An alanine, with only a methyl group for a side chain, sits amid the longer polar residues on a helical face of a YlxR family protein from Chloroflexota. That protein is the target here, and the binder is a nanobody (VHH). Every structure and every change in binding below comes from computation rather than experiment.

The target sequence is: MQAPRHVPQRHCIICGEPGEKRGLLRIVREPSGAVSADPTGKRAGRGAYLCEKASCREAVLKKGRLESVLKVKLSQEDMTRLAASLSQTSVR

The starting nanobody is: QVQLQESGGGLVQAGGSLRLSCAASGHTSSIKLVGWFRQAPGKEREFVGAITWKLGFTSYADSVKDRFTISRDNAKNTVYLEMNNLKPEDTAVYYCAAIPVVGPSIRSSNKYDYWGQGTQVTVSS

Folding the sequences together gives this model.
């Protein structure tokens, strides 16, 4: 029963739920401006977090919230890549 | 375990239109993205465009984006490439391909795991 040092909580950008360990997928804007899923959490750049609920993953693609959080305009290619990536990490 | 089959190729005059089909079978629920590529004689395979399987987001190569449209019919597990205002430089074998695991690049042919056999499109002047 060891409490680690406090780690900042992450919250889903759609529903606001806090990260329940392994439950949040990071979406990153790399320094180049390209936007992609970051399943390891290790890519450099501005990040946003998304829970595994199907409704949230679908909503993030239809709203401007991601663009606001990442300070970016998403290209067609960014949206296509993200949409495909989010489908492969569907709720289990 | 995904099979892809192109159809709809043929000979068409410049300025004409053609619609290609890519029918998917097998484990189609694993498909995340379908891409269209083309290969002219003596050239490397070139990205044409892609569509997400579930939500239908599309992306195109600059050379075709005002002339080509990719769509899907989920009931038929089929993706279409509608080609308008065709030019002789569009002459190529057209391939559809599928990605079950999406990485950072969707334009590189070596990222696609499943491929169709190709269908010839010939645009005459």
């Amino acid at each position: 029963m060891q409490a680690p040092r406090h780690v900042p909580q992450r919250h889903c950008i759609i529903c606001g739920e806090p990260g329940e360990k392994r439950g949040l997928l990071r979406i990153v804007r790399e320094p180049s401006g390209a936007v992609s899923a970051d399943p390891t959490g290790k890519r450099a750049g501005r990040g946003a977090y998304l829970c595994e609920k199907a409704s949230c993953r679908e909503a993030v693609l239809k709203k401007g919230r991601l663009e606001s959080v990442l300070k970016v305009k998403l290209s067609q290619e960014d949206m296509t890549r993200l949409a495909a990536s989010l489908s492969q990490t569907s709720v289990r | 375990q995904v099979q892809l089959q192109e159809s709809g190729g043929g000979l068409v005059q410049a300025g004409g239109s053609l619609r290609l089909s890519c029918a998917a079978s097998g484990h189609t629920s694993s498909i995340k993205l379908v891409g269209w590529f083309r290969q002219a004689p003596g050239k490397e395979r070139e990205f044409v465009g892609a569509i997400t399987w579930k939500l239908g987001f599309t992306s195109y190569a600059d050379s075709v984006k005002d002339r080509f449209t990719i769509s899907r019919d989920n009931a038929k597990n089929t993706v279409y490439l509608e080609m308008n205002n065709l030019k002789p430089e569009d002459t190529a074998v057209y391939y559809c391909a599928a990605i079950p695991v999406v990485g950072p690049s969707i334009r590189s042919s070596n990222k696609y795991d499943y491929w169709g056999q190709g269908t010839q499109v010939t645009v005459s002047s």

Numbering runs sequentially along each chain and follows no antibody scheme. The alanine is the target's A84, and all three binder loops reach it: L33 from CDR1, T52 from CDR2 and V102 from CDR3. Nearby, the binder's F57 rests on the target's L61, M79, T80 and A83, while its I106 lies across E77, T80 and R81. Each mutant is built on the best design so far, called the parent, and compared with it.

After R107Y, the binder is predicted to show a loss in affinity relative to the parent. In CDR3, R107 lies against the target's E77 and forms a salt bridge with it. Tyrosine cannot supply that positive charge, which may be the cost, although the mutant has no reliable pose in which to check.

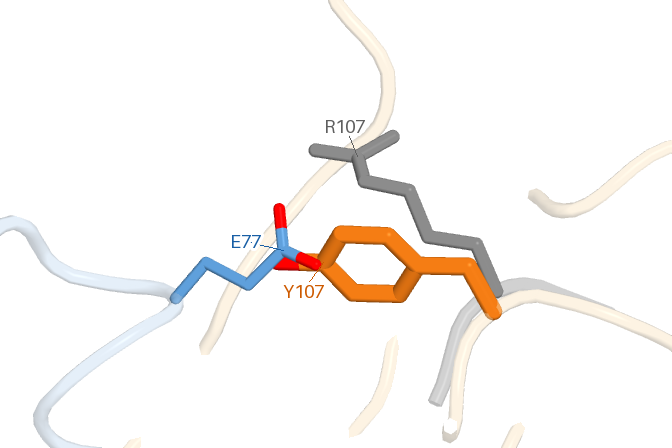
R107Y, overlaid on the parent's pose beside the target's E77, with the old side chain gray, the new one orange and target residues blue. Here and below, any dashes link polar atoms that lie close in one sampled model; a bond that most other predictions lack is treated as absent in the text.

What L33Y does, in the model, is sharply reduce binding. The binder's L33 touches the target's A84, a simple meeting of nonpolar groups. No dependable pose emerges with tyrosine, so it is only an inference that the rigid ring needs more room than this spot offers.

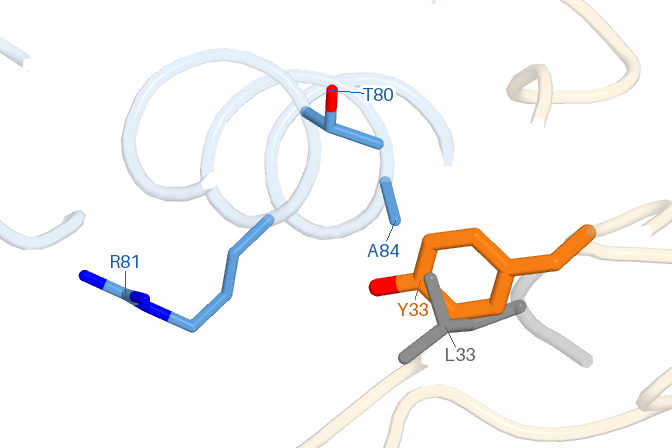
L33Y with the target's T80, R81 and A84.

It seems from the prediction that K32H+L55Y is favorable to binding. In CDR1, K32 leans on the target's S87 and Q88, whereas histidine hydrogen-bonds to S87 and keeps the Q88 contact. In CDR2, L55 only grazes the target's E58 and L61, whereas tyrosine spreads over L61, A83 and S87. The binder's K54 also comes to rest on S87. Either the new hydrogen bond or the broader packing could explain the gain, and this mutant cannot separate them. Both mutations enter the parent.

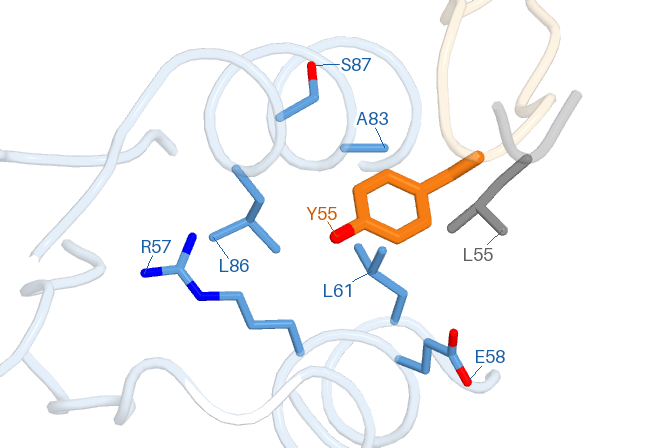
L55Y with the target's E58, L61, A83 and S87.

After V102R, the computed affinity falls far below the parent's. V102 nestles against the target's A84 and Q88, and its backbone hydrogen-bonds to Q88. The arginine mutant cannot be placed with confidence. A long, charged side chain plausibly fits badly where a compact one lets the CDR3 backbone come close.

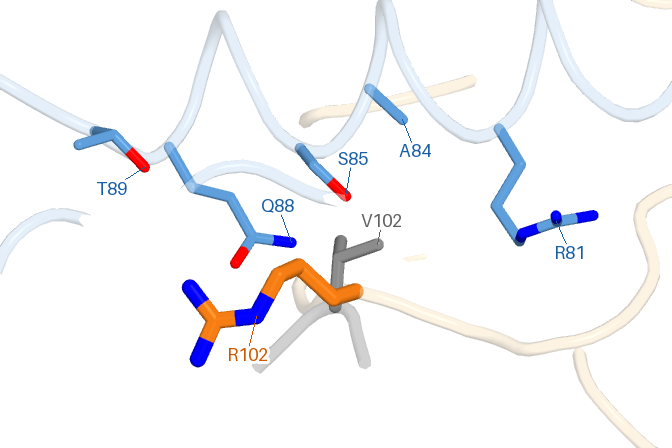
V102R with the target's R81, A84, S85 and Q88.

What P104D is predicted to do is boost binding. The backbone of P104, in CDR3, hydrogen-bonds to the target's R81, yet aspartate merely brushes that residue, so the direct contacts do not explain the gain. Elsewhere, the binder's V102 picks up a contact with R81, and its S59 one with E77. Perhaps removing proline's rigid ring lets the loop settle differently. P104D is carried forward.

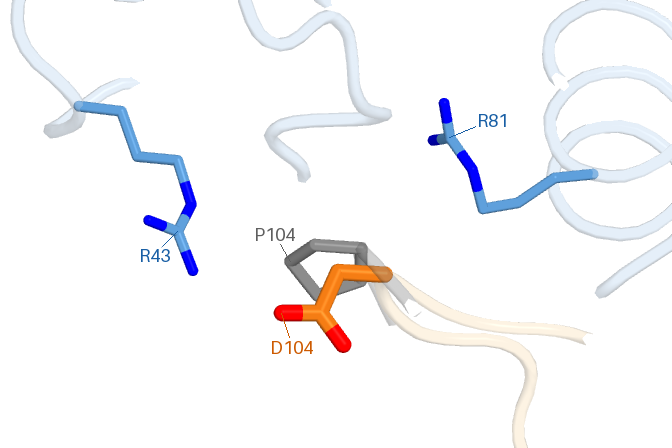
P104D with the target's R43 and R81.

V102M, when placed in the parent, appears strongly unfavorable to modelled binding. Methionine still touches the target's A84 and Q88 and adds S85, but valine's contact with R81 and the backbone hydrogen bond to Q88 are gone. The binder's S59 also parts from E77. Since methionine is nonpolar too, the trouble probably lies in length and shape, and charge alone would not account for both results at this position.

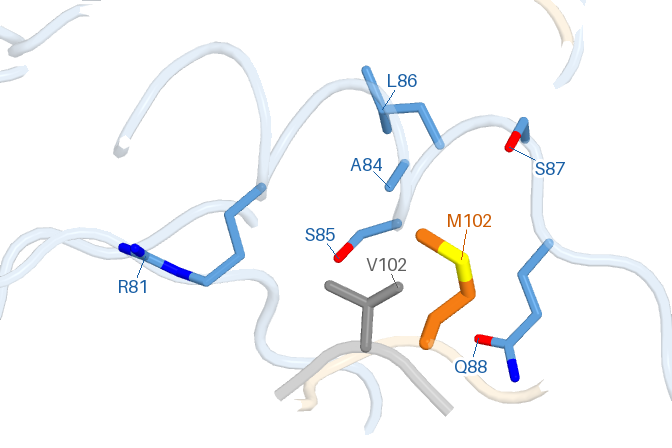
V102M with the target's R81, A84, S85 and Q88.

After the reversion Y55L, the binder is expected to show parity in affinity with the parent. Tyrosine covers the target's E58, L61, A83 and S87, while leucine reaches only E58, and the binder's K54 loses its touch on S87. That this packing can go at so little cost suggests that K32H supplied most of the earlier paired gain. With no improvement on offer, the parent keeps Y55.

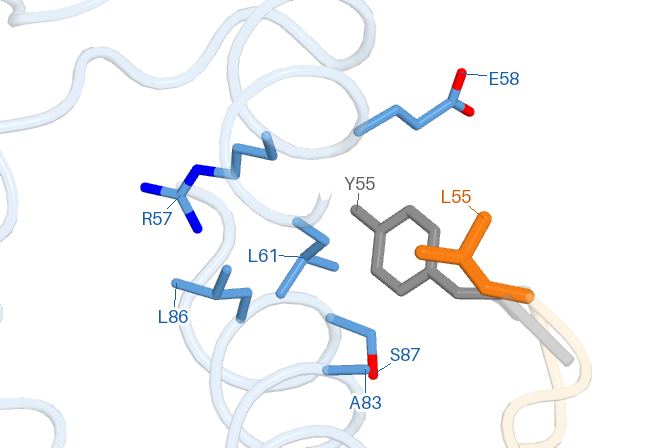
Y55L with the target's E58, L61, A83 and S87.

What T58Q does, by prediction, is leave binding as it was. This CDR2 residue hydrogen-bonds to the target's Q76 and T80 through its backbone, and glutamine keeps both bonds. An interaction made by the main chain can often survive a change of side chain.

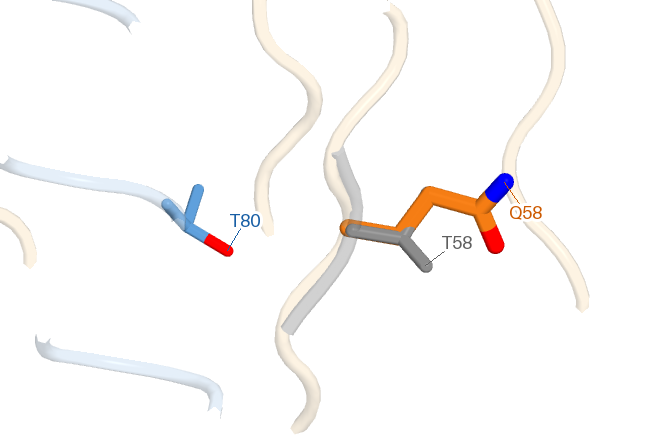
T58Q with the target's T80.

It seems that L33F is highly unfavorable to computed binding. As with tyrosine, leucine's contact with the target's A84 gives way to a complex with no trustworthy pose. Phenylalanine lacks tyrosine's hydroxyl, so the aromatic bulk they share is the likelier problem.

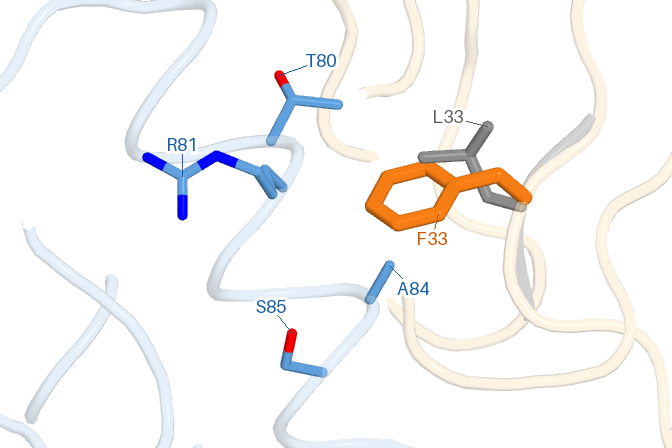
L33F, overlaid on the parent's pose, with the target's T80, R81, A84 and S85.

After T52S, the binder shows a predicted gain in affinity over the parent. Threonine sits against the target's T80, A83 and A84, and serine, one methyl group smaller, touches just the two alanines. The neighbors shift as well: the binder's S59 trades the target's T80 for Q76, and T58 gives up its backbone bond to Q76. Added contact is not the explanation, but a smaller residue may let CDR2 sit more comfortably on the helix. T52S joins the parent.

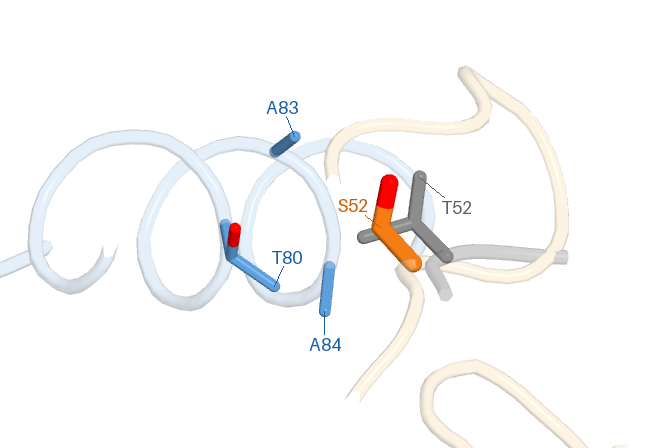
T52S with the target's T80, A83 and A84.

What V102N does is greatly reduce predicted binding. Asparagine only skims the target's S85 and Q88, losing valine's packing on A84 and the backbone hydrogen bond to Q88. It is close to valine in size, so being short is evidently not enough. Taken with arginine and methionine, it suggests that the position needs a side chain both compact and nonpolar.

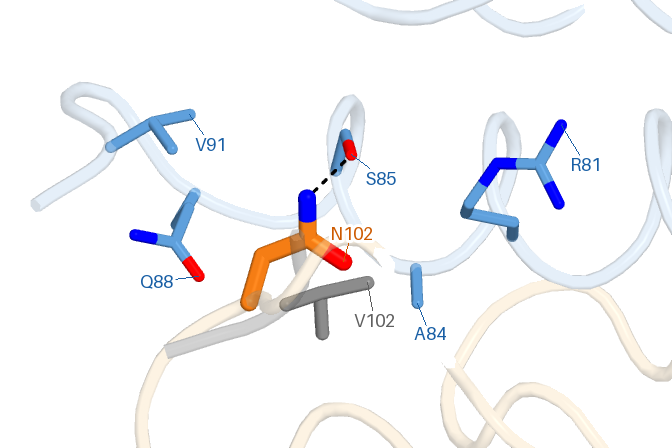
V102N with the target's A84, S85 and Q88.

In the model, G103R seems inconsequential for binding. Glycine, in CDR3, has only a glancing contact with the target's R81. Arginine brings its positive charge near the target's R43, while the binder's V102 gains a backbone hydrogen bond to S85. The repulsion and the new bond may offset each other, or both may be minor. G103 stays.

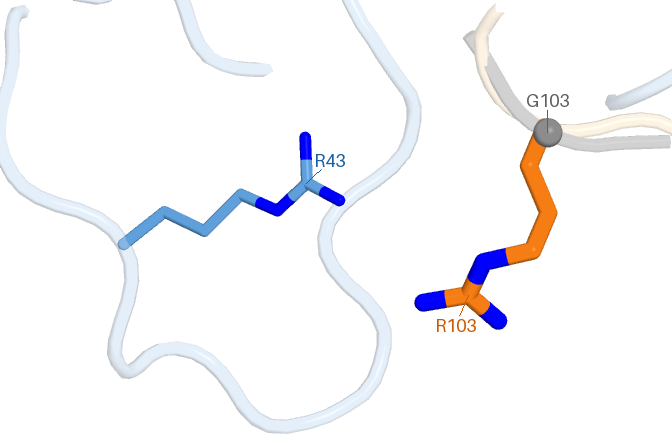
G103R with the target's R43.

After I51Y, a large loss in affinity is predicted. I51 hardly meets the target, coming just within reach of T80, and the tyrosine mutant yields no convincing pose. Contacts say little here. In nanobodies this residue at the base of CDR2 usually points inward, so a large ring may distort the loop's support.

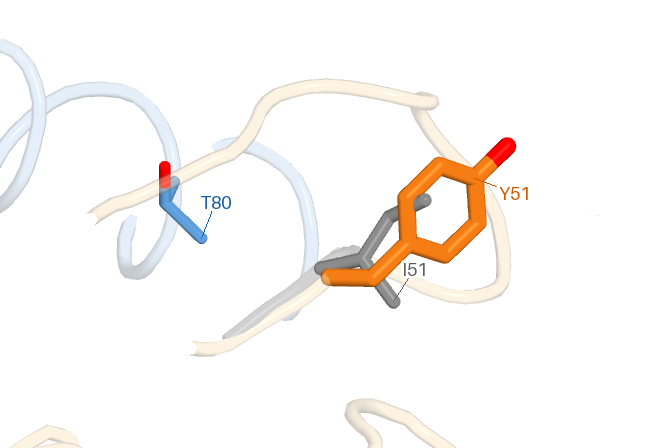
I51Y, overlaid on the parent's pose, with the target's T80.

What S59H does, as computed, is leave binding about where it was. Histidine lies against the target's Q76 and E77, just as serine does. The binder's R107 loses its salt bridge to E77 without an evident penalty, which cautions against giving that bond too much weight. The parent is unchanged.

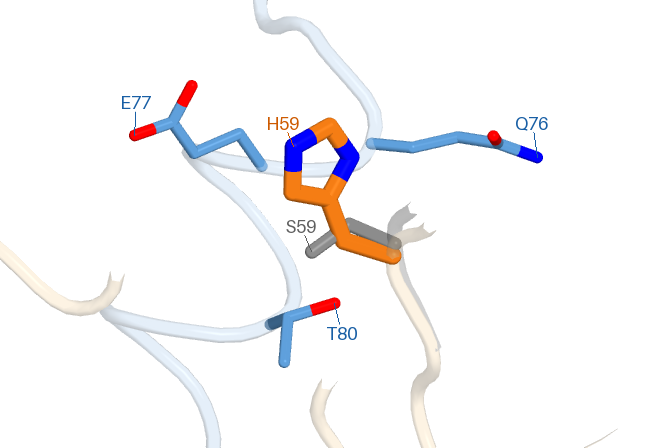
S59H with the target's Q76, E77 and T80.

It seems that L33I+S59T makes no real difference to predicted binding. Isoleucine keeps the contacts that leucine now has with the target's T80 and A84, consistent with a position suited to aliphatic side chains. Threonine retains serine's contacts with the target's Q76 and E77, adds T80 and hydrogen-bonds to the E77 backbone, while the binder's S52 slips off A83. Each mutation may be neutral, or their effects may cancel. Neither is kept.

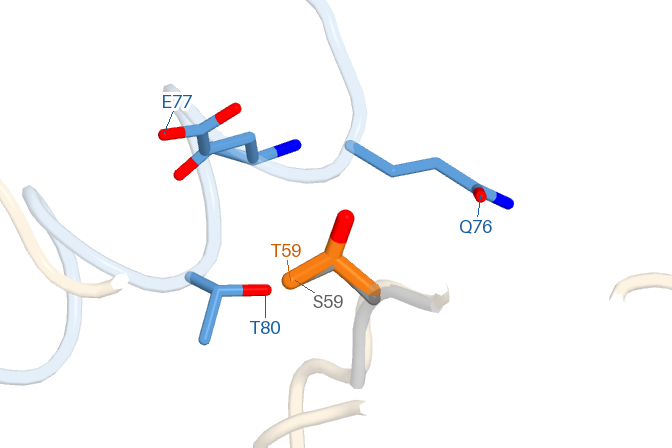
S59T with the target's Q76, E77 and T80.

After D104F, the expected affinity is on a par with the parent's. Where aspartate scarcely reaches the target's R81, phenylalanine makes a backbone hydrogen bond to it and extends onto a separate patch formed by E30, A34, V35, S36 and R43. All that extra contact brings no clear advantage, and D104 remains. Since two such different residues perform alike, the earlier gain may owe more to losing proline than to adding a negative charge.

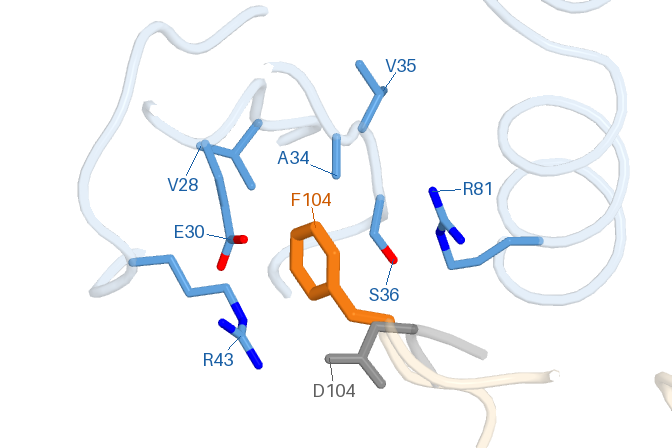
D104F with the target's E30, A34, V35, S36, R43 and R81.

What S52H does is cut modelled binding severely. Serine fits close against the target's A83 and A84, and with histidine no pose can be trusted. Serine outperforms threonine, and a ring fares far worse than serine, so the gap over these alanines is probably very narrow.

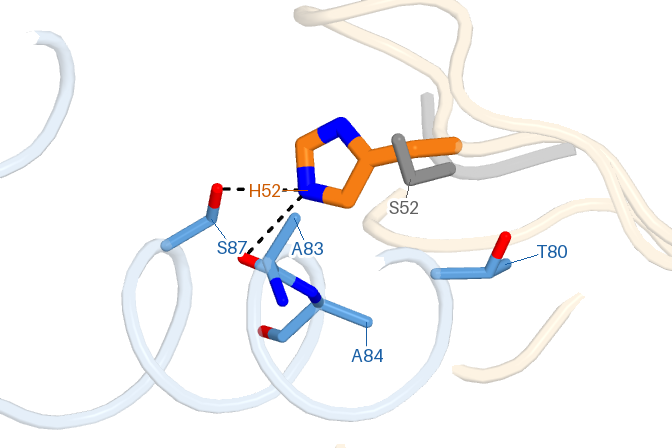
S52H with the target's T80, A83, A84 and S87.

I106W, when placed in the parent, is predicted to be very unfavorable to binding. Tryptophan touches the same target residues as isoleucine, E77, T80 and R81, but the binder's S59 loses contact with E77. So small a change in contacts hardly explains so large a drop. The bulky indole may prop the surfaces apart, showing how touching the same residues can differ from fitting them.

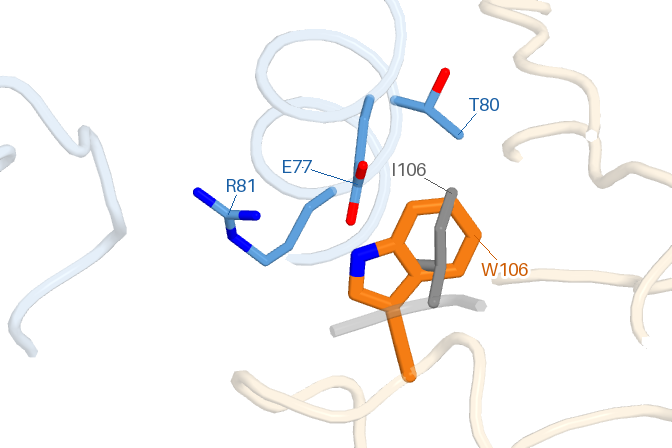
I106W with the target's E77, T80 and R81.

After R107Y, now made in the current parent, the binder again shows a predicted loss in affinity. This time there is a pose to inspect, in which tyrosine rests on the target's E77 without arginine's salt bridge. Because S59H sheds that bridge at no apparent cost, arginine's broader charge attraction or its flexible shape may matter more than one exact bond.

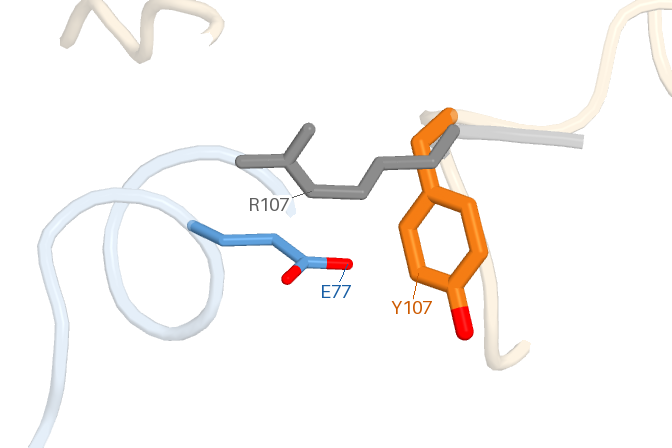
R107Y with the target's E77.

The best design overall carries K32H+T52S+L55Y+P104D. It is predicted to bind far better than the starting nanobody, although its modelled interface is only moderately certain.

Its sequence is: QVQLQESGGGLVQAGGSLRLSCAASGHTSSIHLVGWFRQAPGKEREFVGAISWKYGFTSYADSVKDRFTISRDNAKNTVYLEMNNLKPEDTAVYYCAAIPVVGDSIRSSNKYDYWGQGTQVTVSS

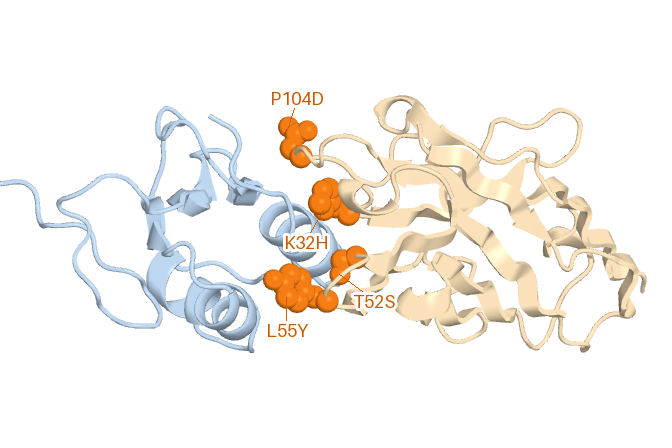
The whole final complex, with the target pale blue, the binder pale orange and the side chains that differ from the start as orange spheres.

The predictions favor a binder that fits closely along the target's helix from Q76 to S87 and on to Q88, with modest side chains around A83 and A84. On the binder, that means a small serine at 52, an aliphatic residue such as leucine at 33, and valine at 102, whose backbone bonds to Q88. Isoleucine is preferred at 106, across the target's E77, T80 and R81, and arginine at 107, facing E77. At the other end, histidine at 32 offers a hydrogen bond to the target's S87. The binder's F57 covers the target's L61 and M79 in both the starting and final designs, though no mutant tests it.

Binder positions 55, 58, 59 and 103 look more forgiving, and 104 does well with either aspartate or phenylalanine in place of proline. Extra contacts at these positions do not reliably raise predicted affinity. What the predictions warn against is an aromatic ring at 33, 51, 52 or 106, a longer or polar replacement for V102, and trading R107 for tyrosine.